# Mutating a minibinder against Staphylococcus pseudouridine synthase D

The binder covered a patch of short strands, loops and helical segments on ribosomal large subunit pseudouridine synthase D from Staphylococcus, a surface where valines and leucines lay among several lysines. The binder itself was a helical miniprotein of 83 residues.

Target sequence: METYEFNITDKEQTGMRVDKLLPELNSDWSRNQIQDWIKAGLVVANDKVVKSNYKVKLNDHIVSLKKKWLKLIFYLKI

Starting binder: SDLESMSVAELARQTLADFNEAERALAGIGDPDFGPRLENTRRGKRAFLAIPSEAFDSPEGREALIDTILMLRFIIRGARNTQ

Predicted structure:
């Protein structure tokens, strides 16, 4: 299982909604996927779950799960 | 962790235990804005329980159990840190 980690070091990224920022950081991710991951608790900022409208802050450490949980999403709809 | 050394039966039991803990940890947040996460976890548990255990008795099924456990533990950790 893989995690993706982002450290918010660019002040121009601060104040952006996490559900808009993450798809811009990785073109393989759609906004719908990110919103689903957030609803499933698969996205944290500083080890705390985030809401879709969370606005990132300078020095936030954002971690998102990806890969292979999708094999079960076909059956589990998480 | 020693998940790769567990039998499929043991992995399935651990998956259910981790679903139950994720449900408990998410409920403990108490903020209704996180209610959809709790409902998604409950739906996932119901779907897991509906899968015949034989479906996991393959390399792909085994990998799916391990991935589900790791995903649930990530959810549990995040929810506990949010309380």
């Amino acid at each position: 299982m893989e995690t993706y980690e982002f450290n918010i070091t660019d002040k121009e990224q601060t104040g952006m909604r996490v559900d808009k920022l993450l798809p811009e950081l990785n073109s393989d991710w759609s906004r719908n996927q990110i919103q689903d991951w957030i609803k499933a608790g698969l996205v944290v900022a500083n080890d705390k779950v985030v809401k879709s409208n969370y606005k990132v802050k300078l020095n936030d450490h954002i971690v998102s799960l990806k890969k292979k949980w999708l094999k079960l999403i076909f059956y589990l709809k998480i | 962790s020693d998940l790769e050394s567990m039998s499929v039966a043991e992995l399935a039991r651990q998956t259910l235990a981790d679903f139950n803990e994720a449900e408990r940890a998410l409920a403990g947040i108490g903020d209704p804005d996180f209610g959809p996460r709790l409902e998604n976890t409950r739906r996932g548990k119901r779907a897991f329980l509906a899968i015949p255990s034989e479906a996991f008795d393959s390399p792909e099924g085994r990998e799916a159990l391990i991935d589900t456990i790791l995903m649930l533990r990530f959810i549990i950790r995040g929810a506990r840190n949010t309380q």

All structures and effects on binding here were computed, so they are plausible guesses rather than measurements. Each mutant was built from the baseline, the best design up to that point, and compared with it. Mutations always refer to the binder.

## The rim from target Trp69 to Ile78

D67N removed the charge from a helix 3 aspartate that grazed target Trp69. Predicted affinity held level, and the baseline stayed. Asn67 rested against target Trp69 and Leu72, but the closer contact brought no evident benefit.

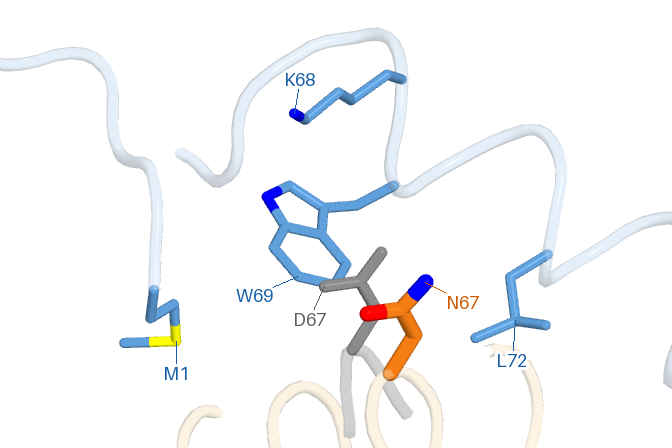
D67N beside target Met1, Lys68, Trp69 and Leu72, with the old side chain in gray, the new one in orange and target residues in blue. The close-ups each come from a single predicted structure, whose polar contacts are dashed; the text counts only contacts that most of the models share.

G44L put a branched side chain on helix 2, where glycine had lain just within reach of target Leu76 and Ile78. The mutant roughly tied with the baseline and was not kept. Leu44 only brushed Leu76, so the added bulk apparently found little to pack against.

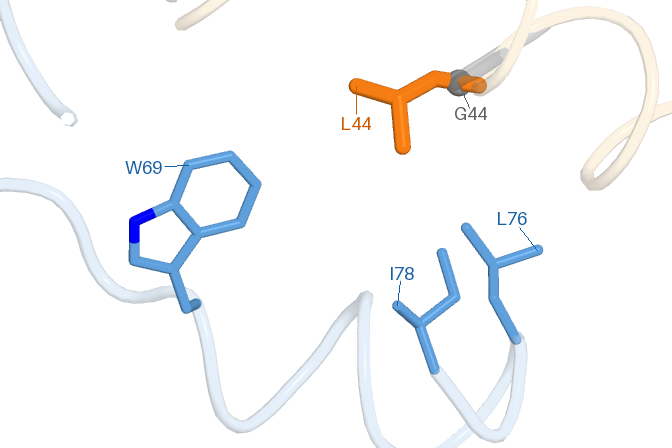
G44L with target Trp69, Leu76 and Ile78.

F19M+A47E changed Phe19 on helix 1, which skimmed target Ile78, and Ala47 on helix 2, which sat against target Leu76. The pair came out ahead in the prediction and became the baseline. Neither new residue held a steady target contact, and binder Arg37 stopped packing against target Ile38, so the contacts did not explain the gain.

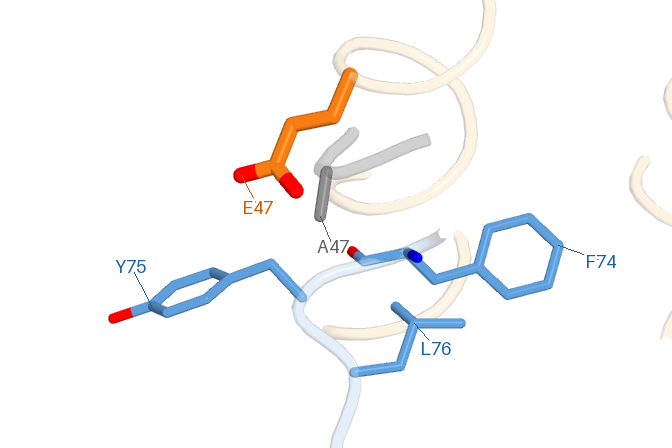
A47E with target Phe74, Tyr75 and Leu76.

## The stretch from target Leu42 to Lys51

D33N+E47V neutralized two binder carboxylates: loop residue Asp33, salt-bridged to target Lys51, and Glu47, which had no lasting partner on the target. Predicted affinity fell. The mutant could not be placed reliably on the target. Losing the charge opposite Lys51 was a plausible cause, though Val47 may have contributed.

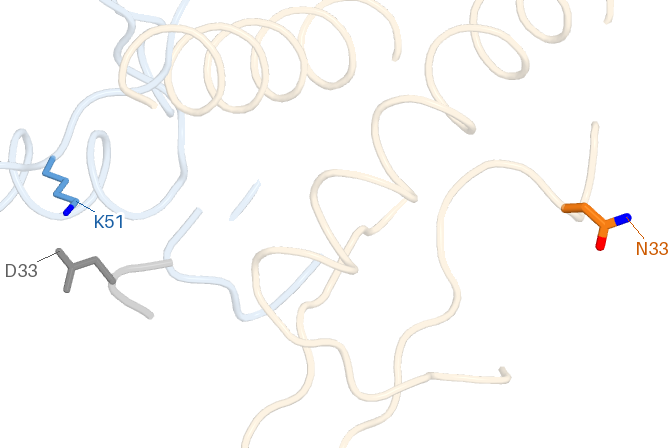
D33N near target Lys51, with the mutant laid onto the earlier design's pose.

D33M+M71G replaced the same aspartate along with Met71, which lay on target Leu42 and Leu65 from helix 3. This mutant was far inferior by the score, and its binding mode was uncertain. Methionine cannot form a salt bridge, while glycine both removes a side chain and tends to loosen a helix, so either mutation could have been costly.

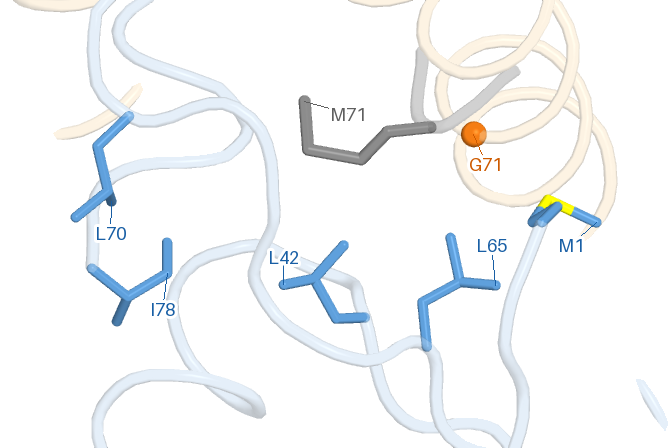
M71G with target Met1, Leu42, Leu65, Leu70 and Ile78.

G78F added an aromatic ring where helix 3 passed lightly over target Val44, Asp47, Lys48 and Val49. Predicted affinity fell sharply, and no dependable pose emerged. The glycine probably allowed the helix to approach this stretch closely, leaving no room for a ring.

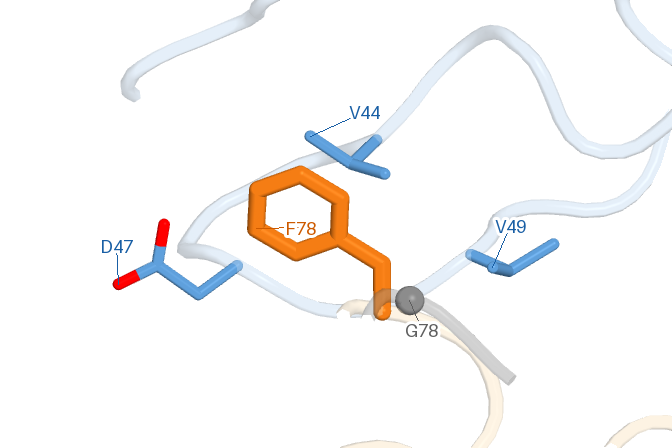
G78F facing target Val44, Asp47 and Val49.

F34N+G78T combined a smaller substitution at that glycine with an amide in place of loop residue Phe34, which leaned on target Val49. The mutant came out far behind in the prediction, without a settled position on the target. Even threonine may have been too large at 78, although the loss of the Phe34 ring offered another explanation.

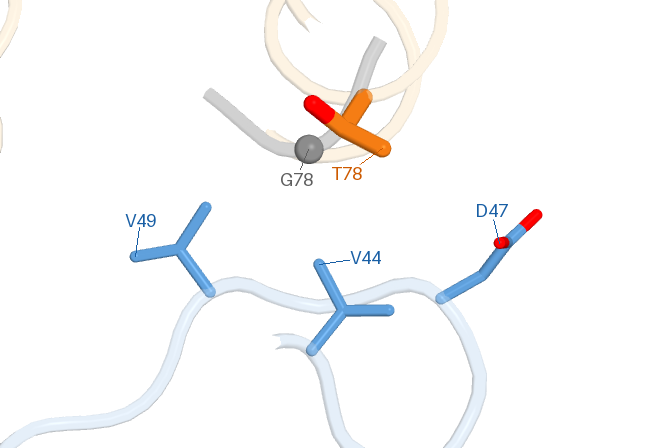
G78T facing target Val44, Asp47 and Val49.

## Binder helix 2 and its neighbors

M19F+G44A restored phenylalanine in place of Met19, which had no steady target contact, and added a methyl group to Gly44, at the edge of target Leu76. The result was inferior by the score. Phe19 made no lasting contact either, and Ala44 still only grazed Leu76, leaving the decline unexplained.

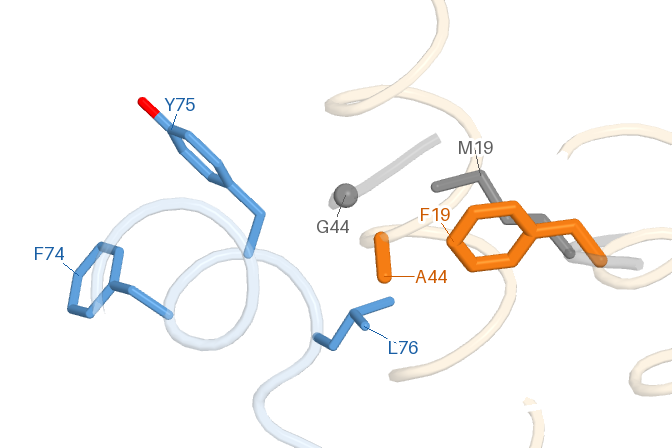
M19F+G44A with target Phe74, Tyr75 and Leu76.

A12L+R37Q enlarged Ala12 on helix 1, which had no regular contact with the target, and shortened Arg37 on helix 2, then resting on target Lys39 and Ala40. Predicted affinity rose greatly, and both mutations entered the baseline.

The binder shifted. Gln37 packed against Lys39 and hydrogen-bonded to the backbone of target Ile38 and Val50, as arginine had in the starting design. Binder Asn40 settled onto Lys39 and Ala40, while binder Thr82 lost its packing on target Val49. A neutral amide, able to donate and accept hydrogen bonds, may have suited this lysine-flanked backbone better than a positive charge. Leu12 stayed off the target but could have acted within the binder, so the credit could not be divided.

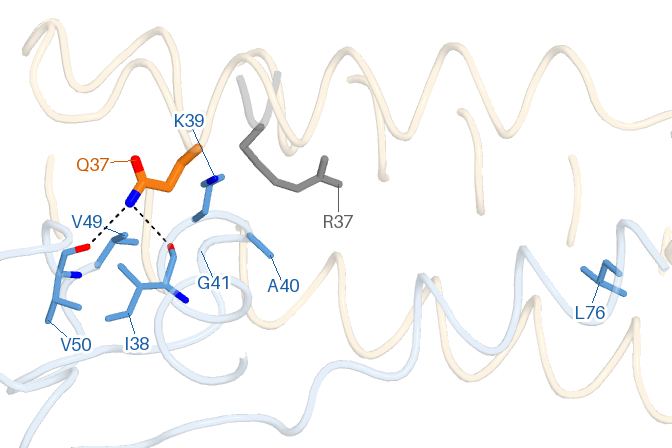
R37Q among target Ile38, Lys39, Ala40, Gly41, Val49 and Val50.

F34Q+I51Y altered two binder loop residues: Phe34, now spread over target Val49, Val50 and Lys51, and Ile51, which just reached target Ile73. This pair was far inferior by the score. In a shifted pose, Gln34 kept only glancing contact with Val49 and Lys51, while Tyr51 packed against Ile73. Binder Met19 moved from target Trp69 to Tyr75, and Asn40 left target Lys39 and Ala40. New contacts, including a salt bridge from binder Glu47 to target Lys77, seemingly could not make up for the lost packing.

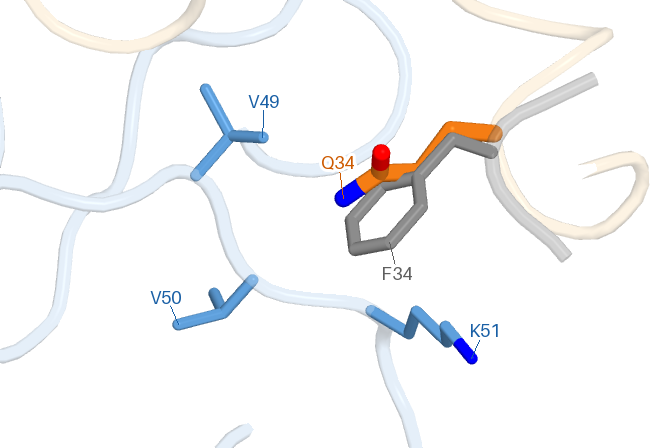
F34Q with target Val49, Val50 and Lys51.

P36R+M71L replaced Pro36 on helix 2, in faint contact with target Lys39, and Met71, which covered target Leu42, Leu65 and Trp69. Predicted affinity fell steeply. The pose moved, with Arg36 lying against Lys39 and Leu71 exchanging Trp69 for Ile73. Binder Met19, Phe56 and Ala64 lost their respective contacts with target Trp69, Leu76 and Leu72. Branching at 71 or a positive charge beside Lys39 might have disturbed the fit.

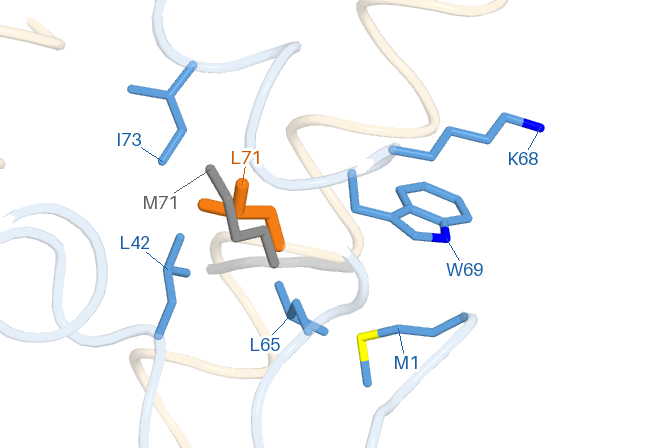
M71L with target Leu42, Leu65, Lys68, Trp69 and Ile73.

P36Q+A64V changed the same proline together with Ala64, a helix 3 residue touching target Leu72. The mutant came out behind in the prediction. Gln36 packed against target Lys39, Val64 reached Tyr75 as well as Leu72, and binder Asn40 gained a hydrogen bond to the Lys39 backbone. However, Asn40 lost target Ala40, and Met19 again lost target Trp69. Those losses, or the removal of a rigid proline, may have outweighed the additions.

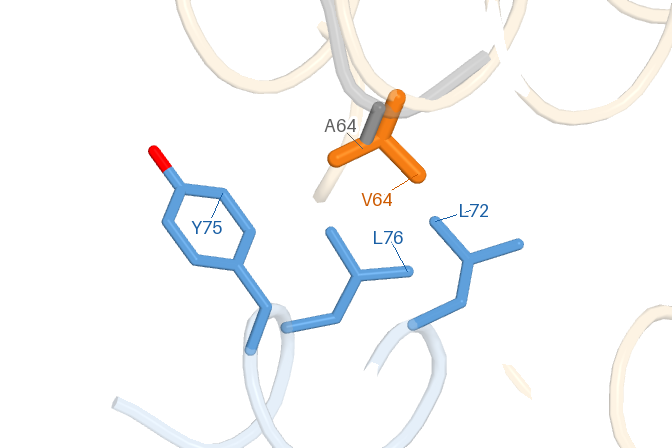
A64V with target Leu72, Tyr75 and Leu76.

## The surface beneath binder helix 3

F56Y+G78D added a hydroxyl to loop residue Phe56, which lay on target Leu76, and a carboxylate at Gly78, close to target Val44 and Asp47 through Val49. The prediction put this mutant far behind and gave it no trustworthy pose. Crowding at 78 would fit all the substitutions tried there, perhaps worsened here by repulsion from Asp47, though the effect of Tyr56 was not separated.

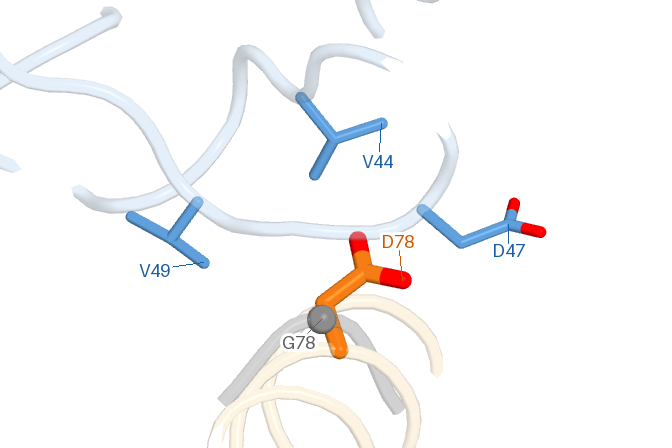
G78D facing target Val44, Asp47 and Val49.

M71N put a short polar side chain where methionine had packed against target Leu42, Leu65 and Trp69. The mutant was superior by the score and became the baseline.

Asn71 touched target Leu42 and Lys68 and hydrogen-bonded to the backbone of Lys66, Lys68 and Trp69. Nearby, binder Thr41 gained contact with Trp69, Phe48 met target Leu70, and Thr68 bonded to that leucine's backbone, while Phe56 let go of target Leu76. The amide probably secured the target loop by satisfying its backbone polar groups, which methionine, leucine and glycine had no side-chain chemistry to match.

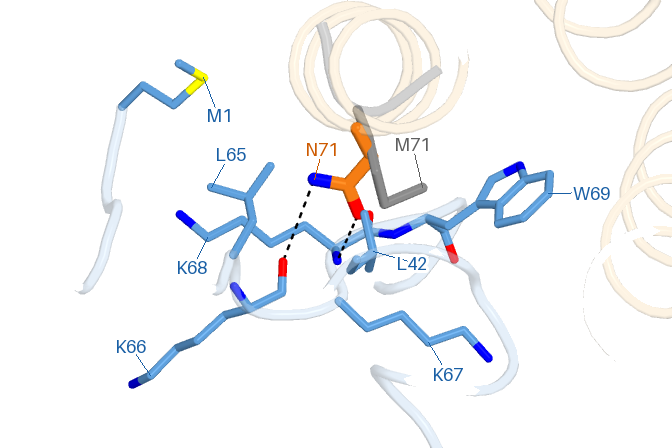
M71N with target Leu42 and the stretch from Leu65 to Trp69.

I51M+L70A exchanged Ile51, by then without a steady target contact, and trimmed binder Leu70, which rested on target Met1. Predicted affinity was essentially unchanged, and the baseline stood. Met51 reached target Ile73, and Ala70 still touched Met1. Either both mutations mattered little or their effects cancelled.

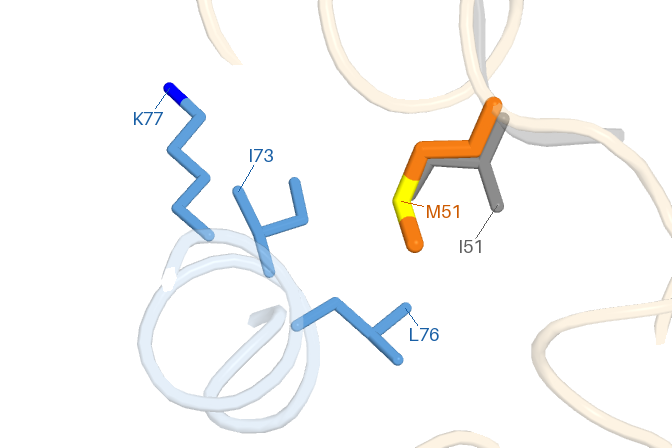
I51M with target Ile73, Leu76 and Lys77.

L70E+I75M placed a charge at the leucine next to target Met1 and replaced Ile75, which nestled among target Ala40, Gly41, Leu42 and Trp69. The pair proved inferior by the score. Glu70 stayed on Met1, but Met75 retained only Gly41. Binder Met19 and Thr41 also lost Trp69, although Gly78 and Thr82 gained contacts with target Val49. Flexible methionine likely filled the site less well than isoleucine, with a possible further cost from the glutamate.

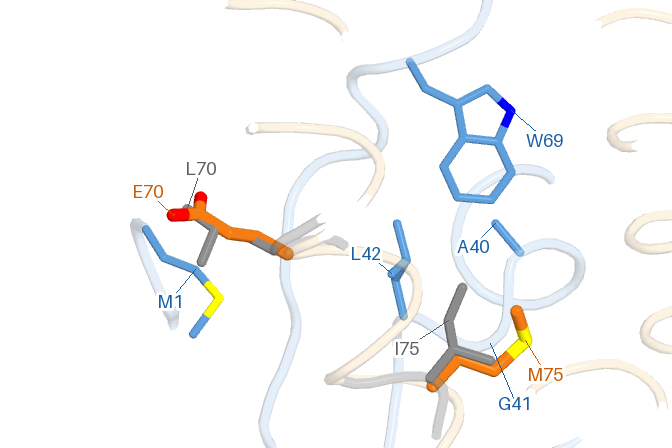
L70E+I75M with target Met1, Ala40, Gly41, Leu42 and Trp69.

P36L+I75Y put leucine at the proline bordering target Lys39 and tyrosine into the Ile75 site between target Ala40 and Trp69. Predicted affinity fell a long way, and the arrangement of the complex became uncertain. The ring may have been too large for a site that suited compact isoleucine, but every mutant lacking Pro36 had also fallen behind.

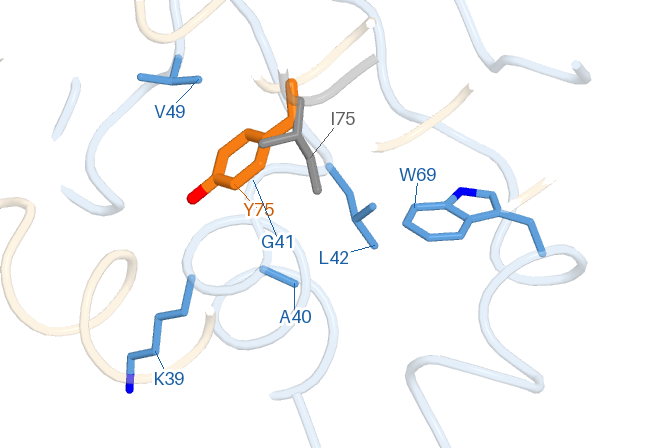
I75Y with target Lys39, Ala40, Gly41, Leu42, Val49 and Trp69.

I51M+F74E changed the unengaged Ile51 along with Phe74, whose ring lay across target Leu42, Val44, Val63 and Leu65. The mutant was far inferior by the score and could not be positioned with confidence. Since I51M had been tolerated alongside L70A, the likelier cause was a carboxylate replacing the ring on this hydrophobic patch.

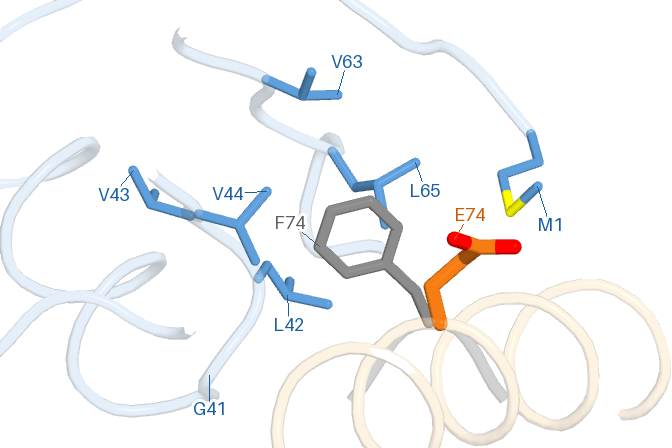
F74E with target Leu42, Val43, Val44, Val63 and Leu65.

## The whole interface

The best design carried A12L+F19M+R37Q+A47E+M71N. It came out far ahead of the starting binder in the prediction, with a confidently modelled interface.

Final binder: SDLESMSVAELLRQTLADMNEAERALAGIGDPDFGPQLENTRRGKREFLAIPSEAFDSPEGREALIDTILNLRFIIRGARNTQ

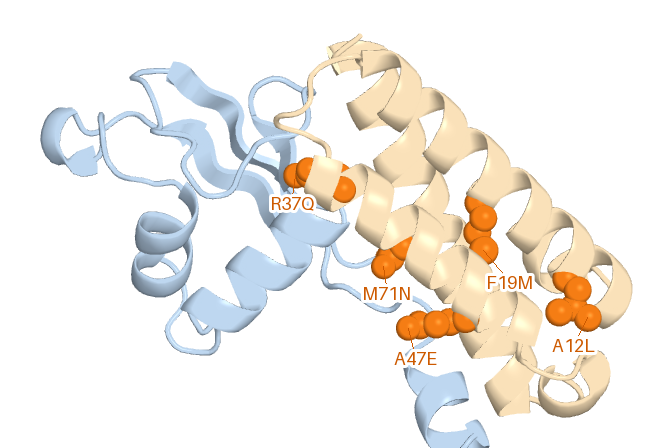
The final complex, with the target in pale blue, the binder in pale orange and side chains that differ from the start as orange spheres.

The predictions favored a hydrophobic center on helix 3, with aromatic Phe74 over target Leu42, Val44, Val63 and Leu65, compact Ile75 beside target Gly41, and glycine at 78. In the binder loop, they favored a ring at 34 over target Val49 to Lys51 and a negative charge at 33 opposite that lysine. Apart from position 78, these preferences were inferred from paired mutations.

Around that center, the predictions favored neutral amides that reached target backbone: Asn71 at the Lys66 to Trp69 loop and, less certainly because it arrived with Leu12, Gln37 at Ile38 and Val50. Binder Asn81 and Thr82, never mutated, bonded to the backbone of target Asp47 and Val49, while binder Met19, Thr41, Thr68, Leu72 and Ile75 gathered around target Trp69.

The predictions argued against adding a side chain at 78, putting charge at 74, placing a polar residue at 34, neutralizing 33, or using longer or bulkier residues at 75. Designs with extra contacts on the target's Leu72 to Lys77 rim showed no advantage, and the predictions instead favored keeping the central packing intact while pairing the nearby target backbone with hydrogen bonds.